# Changes to a minibinder against a WXG100 family protein

The target is a WXG100 family type VII secretion target.

Target sequence: MSQAIVNPTELRRFANNLRQFNADLEERMKSLSSQLQNLHATWRDQEHQKFVEDFEHQIKAIGHFIEATNEHAPFLLRKAERIEDYLQQR

Starting binder sequence: SSSDSSEVKKLIKEIKESLAEILKIISKKPISPKDLKKILKLIVSIVSKAQKLIEMPEKMDDDDIKELNDLLKEAKKLLDELEEKLSQ

This is the structural model for those sequences.
Amino acid sequence: MSQAIVNPTELRRFANNLRQFNADLEERMKSLSSQLQNLHATWRDQEHQKFVEDFEHQIKAIGHFIEATNEHAPFLLRKAERIEDYLQQR
Amino acid sequence: SSSDSSEVKKLIKEIKESLAEILKIISKKPISPKDLKKILKLIVSIVSKAQKLIEMPEKMDDDDIKELNDLLKEAKKLLDELEEKLSQ
């Protein structure tokens, strides 16, 4: 098995991209939730309300995963920093 | 070791497939409530798999990370397109 050192530039880009993506996705999920609530207020048909409720459950699930991924992004940045330190000391 | 690299590549492949399916749905006109629900389920699947990947960063190599960076760019573009379509 060959040993591979992860490229710290790419790992740092991924950590930063992940943080930006999560912030962007969180903003969009709030917008979608607001749009669905406005539709719910306009459409009082029970069939539309059931679709909206299913939608809201999916949006909440996405928010859960966003929070979990945000907890790991700082770990990726610290890993990139350690690799950069190792490479500079060679 | 066939398993560690295989699991990461399987998750990345599934994310790519989910993004491709979202693109197919967004390309339709108009997007129905059923279509939007399917897109949201695909997004849940993508973020769930991304969660699994960031929990095992030591199993990813440079190519995996580069591909994940590209997939995040694609996901962001798809969310832009979805939002634009929903505002029509």
């Amino acid at each position: 098995m060959s040993q591979a050192i992860v490229n710290p530039t790419e790992l740092r880009r991924f950590a930063n991209n992940l943080r930006q993506f999560n912030a962007d996705l969180e903003e969009r999920m709030k917008s979608l939730s607001s749009q669905l609530q406005n539709l719910h207020a306009t459409w009082r048909d029970q069939e539309h309300q059931k679709f909206v409720e299913d939608f809201e459950h999916q949006i909440k699930a996405i928010g859960h995963f966003i929070e979990a991924t945000n907890e790991h992004a700082p770990f990726l940045l610290r890993k990139a920093e350690r690799i950069e330190d190792y490479l500079q000391q060679r | 070791s066939s398993s560690d690299s295989s699991e990461v590549k399987k998750l990345i492949k599934e994310i790519k497939e989910s993004l491709a399916e979202i693109l197919k749905i967004i390309s339709k006109k108009p997007i129905s409530p059923k279509d939007l629900k399917k897109i949201l389920k695909l997004i849940v699947s993508i973020v769930s798999k991304a969660q699994k990947l960031i929990e095992m960063p030591e199993k990813m190599d440079d190519d995996d990370i580069k591909e994940l960076n590209d997939l995040l760019k694609e996901a962001k573009k798809l969310l832009d397109e979805l939002e634009e379509k929903l505002s029509q």

All structures and outcomes here come from computational predictions assessed at the binding interface, and none is measured.

## E58->T

The variant with E58->T is a poorer predicted binder than the starting design, which remains the parent. In the binder's second helix, E58 only grazes the target's K79, as does T58, while the binder's P57 loses its packing against target F75. Removing a negative charge near a lysine may be the cost, though the contacts say little.

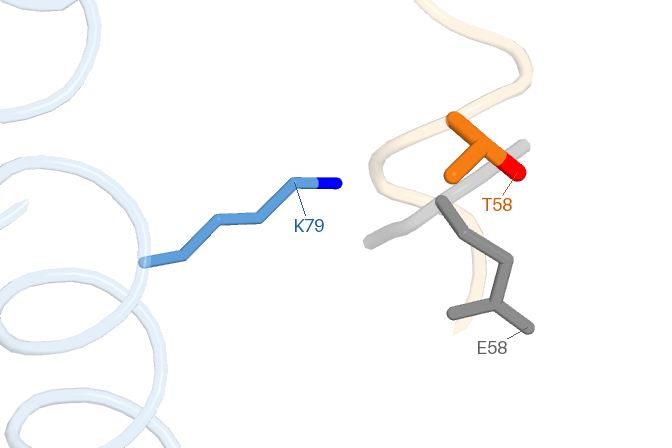
E58->T near target K79, with the old side chain gray, the new one orange and target residues blue. Here and below, any dashes link polar atoms that lie close in one sampled model; a bond that most other predictions lack is treated as absent in the text.

## N69->Q

Changing N69->Q, in the binder's third helix, gives a poorer predicted binder. In the parent, N69 hydrogen-bonds to the target's E10 and N17 and to the backbone of E10 and F14, and also packs against F14. The variant cannot be placed on the target with confidence. Glutamine keeps the amide but is one carbon longer, so this site may be sensitive to reach. N69 stays.

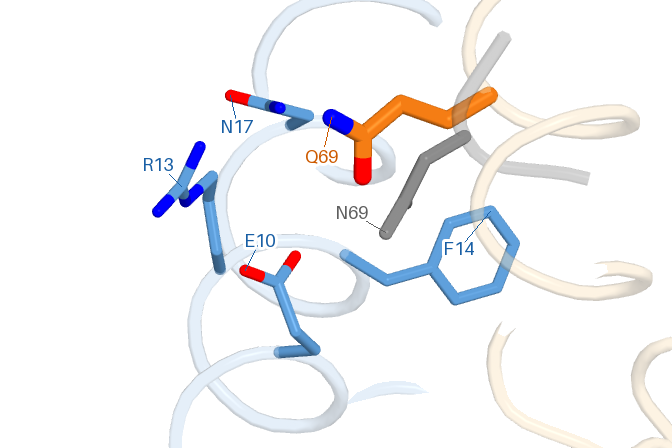
N69->Q with target E10, R13, F14 and N17.

## P33->L and D80->Y

Together, P33->L and D80->Y make a poorer predicted binder, and neither is carried forward. P33, in the second helix, has no consistent contact with the target, whereas L33 packs against its W43, H48 and F51. In the third helix, Y80 rests against target R28 but gives up the salt bridge D80 makes with it, and the binder's L79 stops packing on R28. Losing the charge pair could outweigh the new packing, but this variant cannot separate the changes.

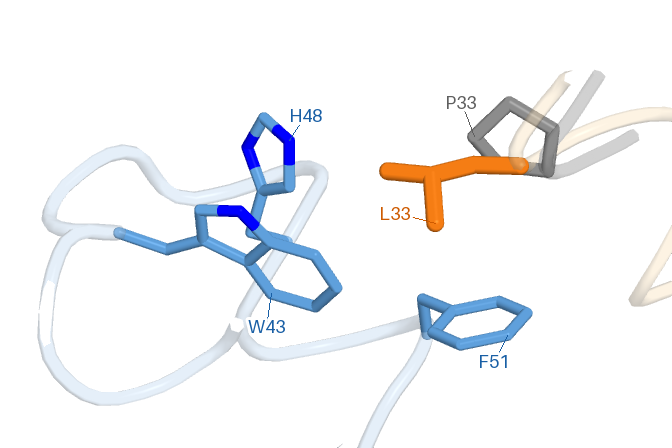
P33->L with target W43, H48 and F51.

## D62->E and N69->I

The third-helix pair D62->E and N69->I yields a poorer predicted binder, so the parent stands. D62 packs against target V6 and N7 and hydrogen-bonds to the backbone of N7. The longer E62 still hydrogen-bonds to N7, but packs against N7 and E10. I69 lies against target F14 and N17, with a side chain unable to make asparagine's hydrogen bonds. Nearby, the binder's I65 loses target L11 and its L72 loses F14. Either change could be unsettling this patch.

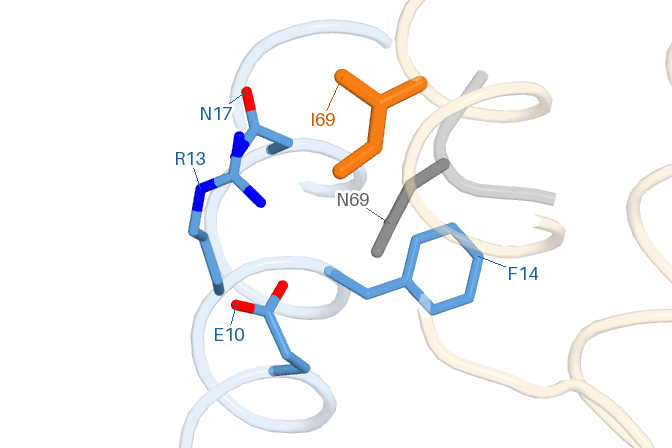
N69->I with target E10, R13, F14 and N17.

## K66->Q and N69->T

With K66->Q and N69->T, the variant is a far poorer predicted binder and is set aside. The parent's K66 packs against target E10, beside the hydrogen bonds from N69. Glutamine removes a positive charge near that glutamate, and threonine is shorter than asparagine and branched. No reliable complex emerges, so the new contacts are unknown. Every variant replacing N69 has fallen behind, which suggests a preference for asparagine, although only N69->Q tests that alone.

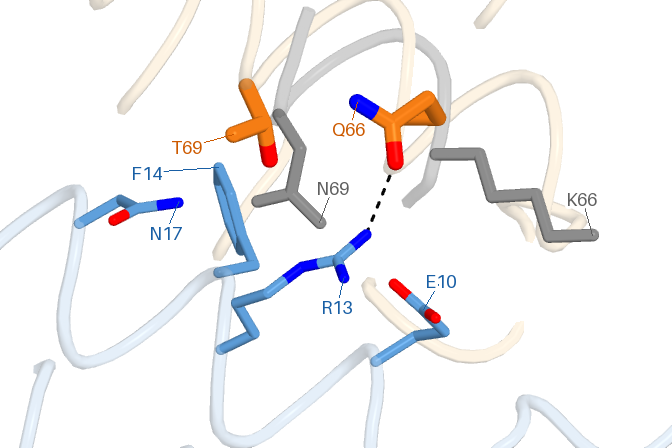
N69->T and K66->Q with target E10, R13, F14 and N17.

## P33->L and E55->Y

Combining P33->L with E55->Y, both in the second helix, gives a better predicted binder, and it becomes the parent. L33 packs against target W43 and F51, where proline makes no lasting contact. Y55 takes over from glutamate against target H72, and the binder's I54 gains a backbone hydrogen bond to H72, though some packing is lost elsewhere. Leucine against aromatic rings is a plausible gain, but neither change is isolated. Since L33 also appears in the earlier pair, D80->Y now looks the likelier liability there.

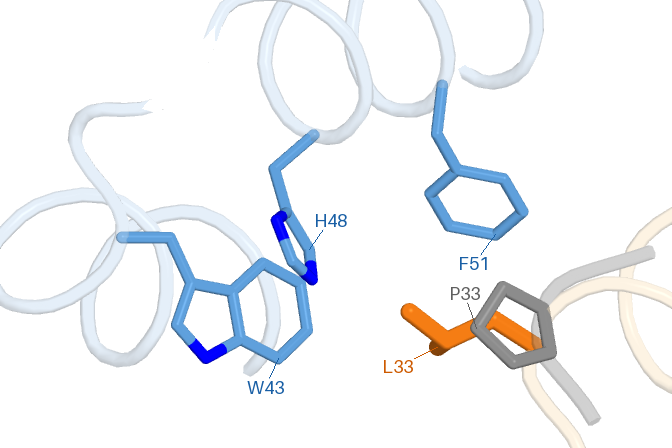
P33->L with target W43, H48 and F51.

## E58->T on the L33, Y55 parent

Made on this parent, E58->T produces a far poorer predicted binder. Here E58 forms a salt bridge with target K79. T58 can pack against the lysine but cannot pair with its charge, and restored packing between binder I54 and target T69 does not compensate. Threonine does worse on both parents, consistent with a preference for negative charge near K79. Its branched side chain also suits a helix less well. E58 is kept.

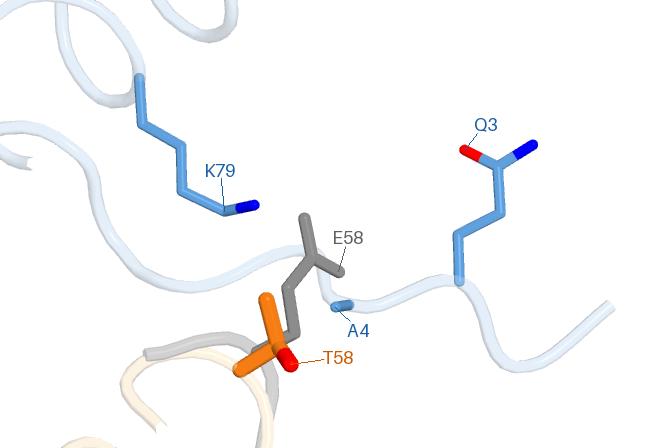
E58->T with target Q3, A4 and K79.

## L72->R

The change L72->R leaves a far poorer predicted binder, and leucine is retained. From the third helix, L72 packs among target F14, N17, L18 and F21, a largely hydrophobic patch. The arginine variant has no dependable predicted placement. A likely reason is that a long, charged side chain is costly to bury here, with no acidic partner among those residues.

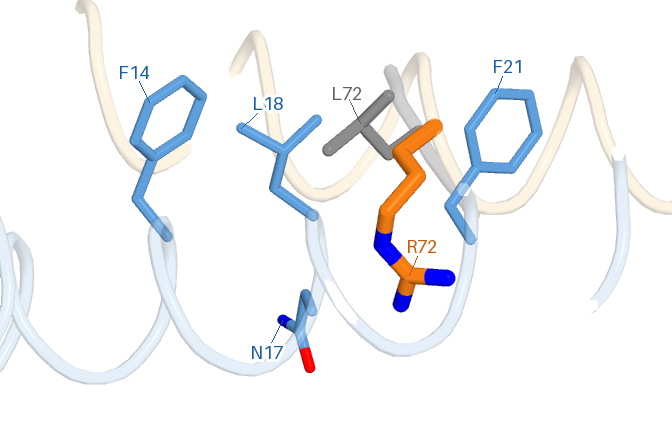
L72->R with target F14, N17, L18 and F21.

## P57->V

A better predicted binder results from P57->V, and this variant is the new parent. Near the end of the second helix, P57 packs against target L76, while V57 reaches both L76 and F14. The binder's A50 and I54 also gain packing on target F65, although other contacts fade, including the salt bridge from binder K37 to target D54. Valine probably covers this hydrophobic surface more fully, and it frees the backbone from proline's ring.

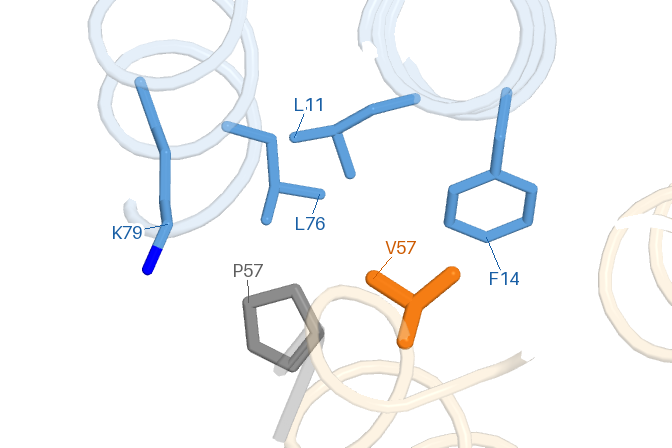
P57->V with target L11, F14, L76 and K79.

## D4->Q and E83->V

The variant carrying D4->Q and E83->V is a far poorer predicted binder, and both changes are dropped. D4, in the first helix, has no regular contact with the target. E83, in the third, packs against target R28 and forms a salt bridge with it, which valine cannot do. The modelled complex is too uncertain to show new contacts. E83->V is the more natural suspect, but an effect of D4->Q cannot be excluded.

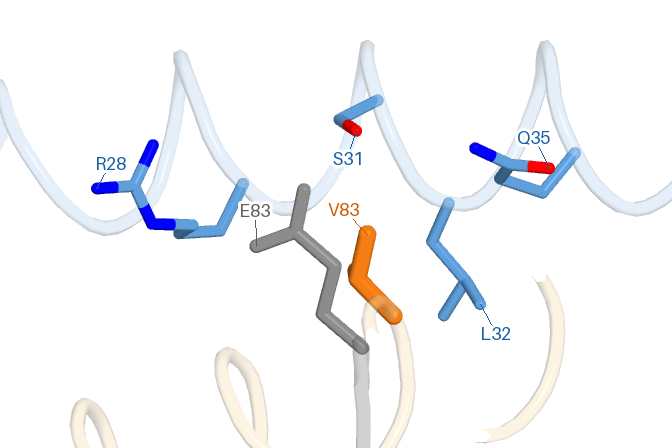
E83->V with target R28, S31, L32 and Q35.

## A50->K

Introducing A50->K in the second helix makes a far poorer predicted binder. A50 packs against target F65, whereas K50 extends to target L18 and F21 and hydrogen-bonds to N22 and T69. Elsewhere, some contacts return and others go, including binder I54 on target F65. The lysine's charge probably sits in largely hydrophobic surroundings, where hydrogen bonds may not repay the loss of water. Touching more of the target does not guarantee an improvement, and A50 stays.

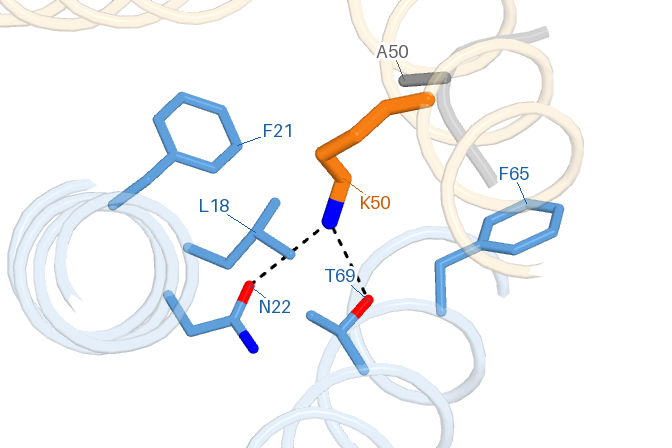
A50->K with target L18, F21, N22, F65 and T69.

## K59->E

After K59->E, the variant is about as good a predicted binder as the parent, which is kept. K59, at the end of the second helix, just brushes target Q3, and E59 makes no persistent contact. Binder K37 regains its salt bridge to target D54 without a clear benefit. Tolerating a charge reversal suggests that position 59 lies outside the working interface.

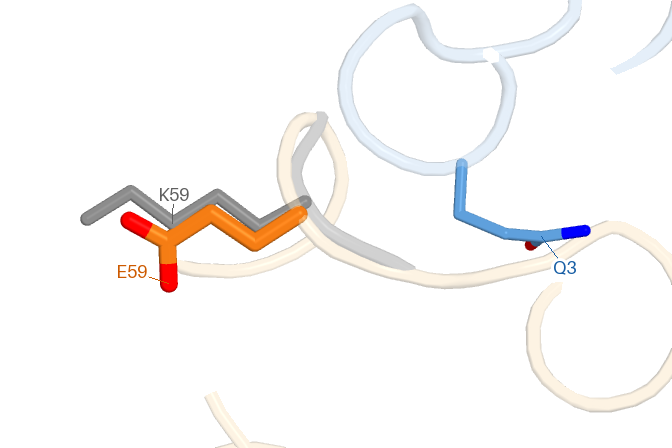
K59->E near target Q3.

## V47->L and Q51->K

The second-helix changes V47->L and Q51->K give a better predicted binder, and both pass into the new parent. V47 packs against target F65, while the longer L47 also reaches F21 and I62. K51 lies against F65 as glutamine does. Binder K37 regains its salt bridge with target D54, while binder I43 and A50 lose packing. Fuller hydrophobic filling by leucine is an appealing explanation, but the contribution of each change is unresolved.

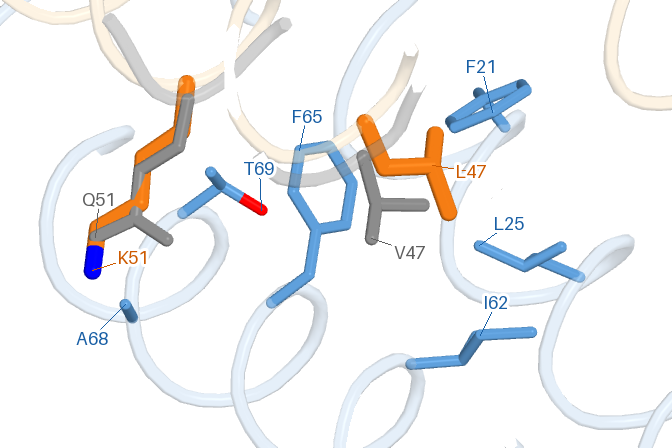
V47->L and Q51->K with target F21, L25, I62, F65, A68 and T69.

## L33->Y

With L33->Y, the variant is neither a better nor a poorer predicted binder to any clear degree. In this parent L33 packs against target F51, and Y33 adds target L39 and W43. The site evidently has room for a ring, but the contacts do not explain why the wider packing brings no gain. Leucine remains.

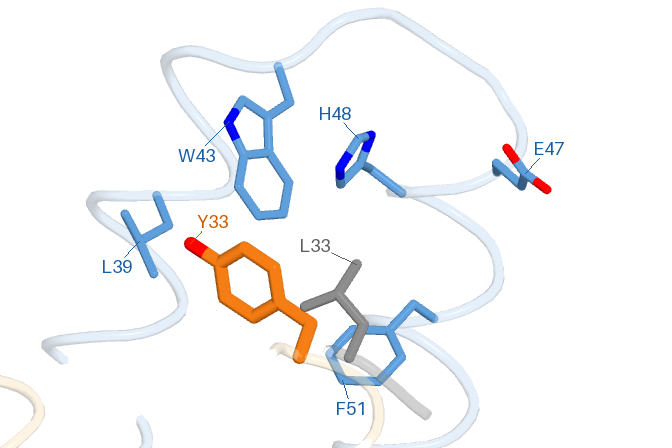
L33->Y with target L39, W43, E47, H48 and F51.

## D62->A

Trimming the side chain with D62->A gives a comparable predicted binder, and the parent is unchanged. D62 hydrogen-bonds to target N7 and packs against N7 and E10, but also holds its negative charge close to that of E10. A62 only skims E10. The lost hydrogen bond and the relieved repulsion may roughly cancel, or both may matter little.

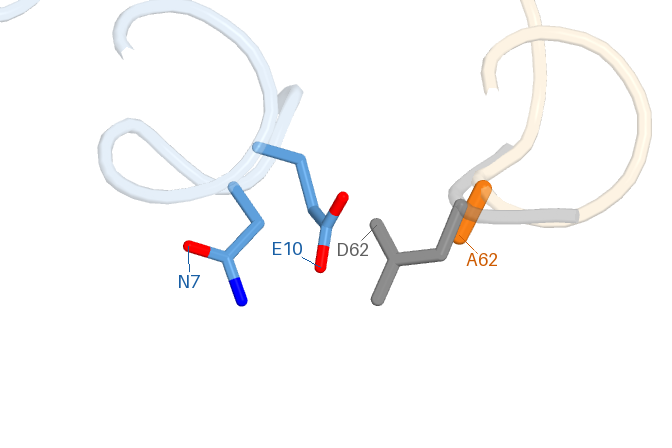
D62->A with target N7 and E10.

## Y55->E

Reverting with Y55->E leaves an essentially equivalent predicted binder, and Y55 is kept. Tyrosine packs against target H72, which glutamate now hardly reaches, while the binder's L86 gains packing on target F55. The ring seems dispensable in this parent. That points toward P33->L as the useful half of the earlier pair, although the design has changed in between.

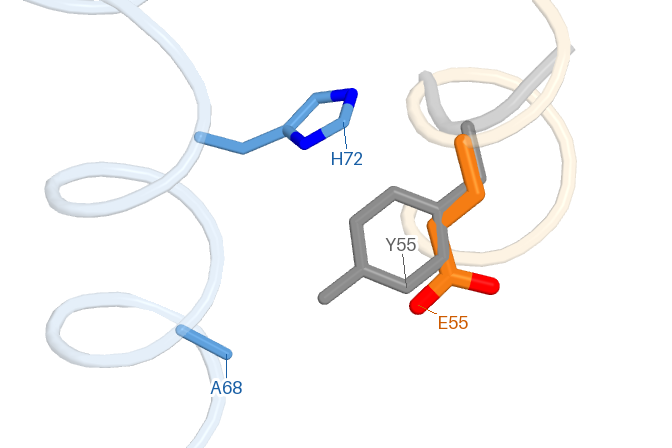
Y55->E with target A68 and H72.

## M60->L

The M60->L variant is much the same as a predicted binder and does not replace the parent. Position 60 lies in the loop between the binder's second and third helices, where methionine and leucine alike make only glancing contact with target V6. Exchanging similar hydrophobic side chains at this edge appears to matter little.

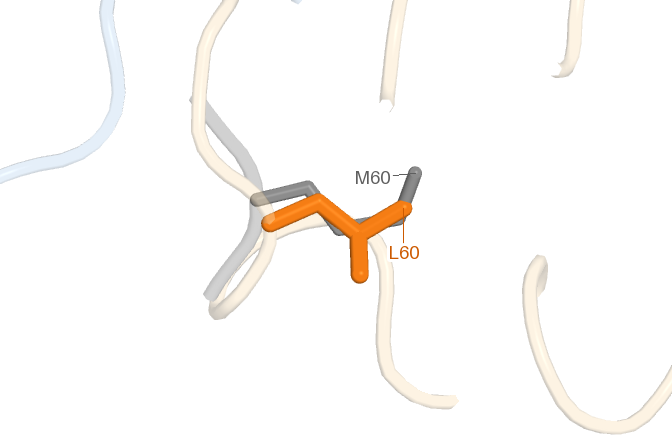
M60->L, with no target residue close enough to be drawn.

## The best design

The best design carries P33->L, V47->L, Q51->K, E55->Y and P57->V. It is a far better predicted binder than the starting design, and its interface is modelled with confidence.

Final binder sequence: SSSDSSEVKKLIKEIKESLAEILKIISKKPISLKDLKKILKLIVSILSKAKKLIYMVEKMDDDDIKELNDLLKEAKKLLDELEEKLSQ

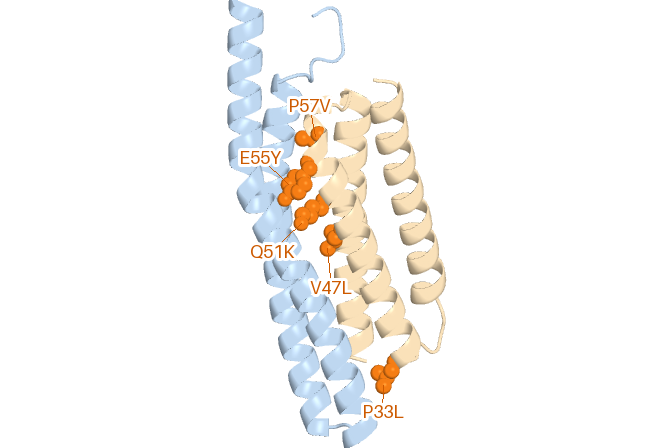
The whole final complex, with the target pale blue, the binder pale orange and side chains that differ from the start as orange spheres.

## What this target wants from a binder

The predictions favor hydrophobic side chains along the binder's second and third helices. Binder I54, V57, I65, L68 and L72 gather around target F14, and binder L47 spans target F21, I62 and F65. Of these, V57 has the support of an isolated improvement, and L72 of a large loss when changed to arginine. Against target F51, binder position 33 takes leucine or tyrosine about equally well.

Around this core, the predictions favor keeping acidic residues near the target's positive charges: binder E58 by target K79, and binder D80 and E83 by target R28. The evidence for the latter two comes only from paired changes. Asparagine is preferred at binder position 69, beside target F14 and N17, although its early hydrogen bonds are not evident in the final model, so fit may matter as much as polarity.

Binder positions 55, 59, 60 and 62 tolerate the single changes tried on the later parents. What the predictions disfavor is a long, positively charged side chain at binder position 50 or 72, facing the target's hydrophobic surface, and the loss of a well-placed acidic partner at its edge.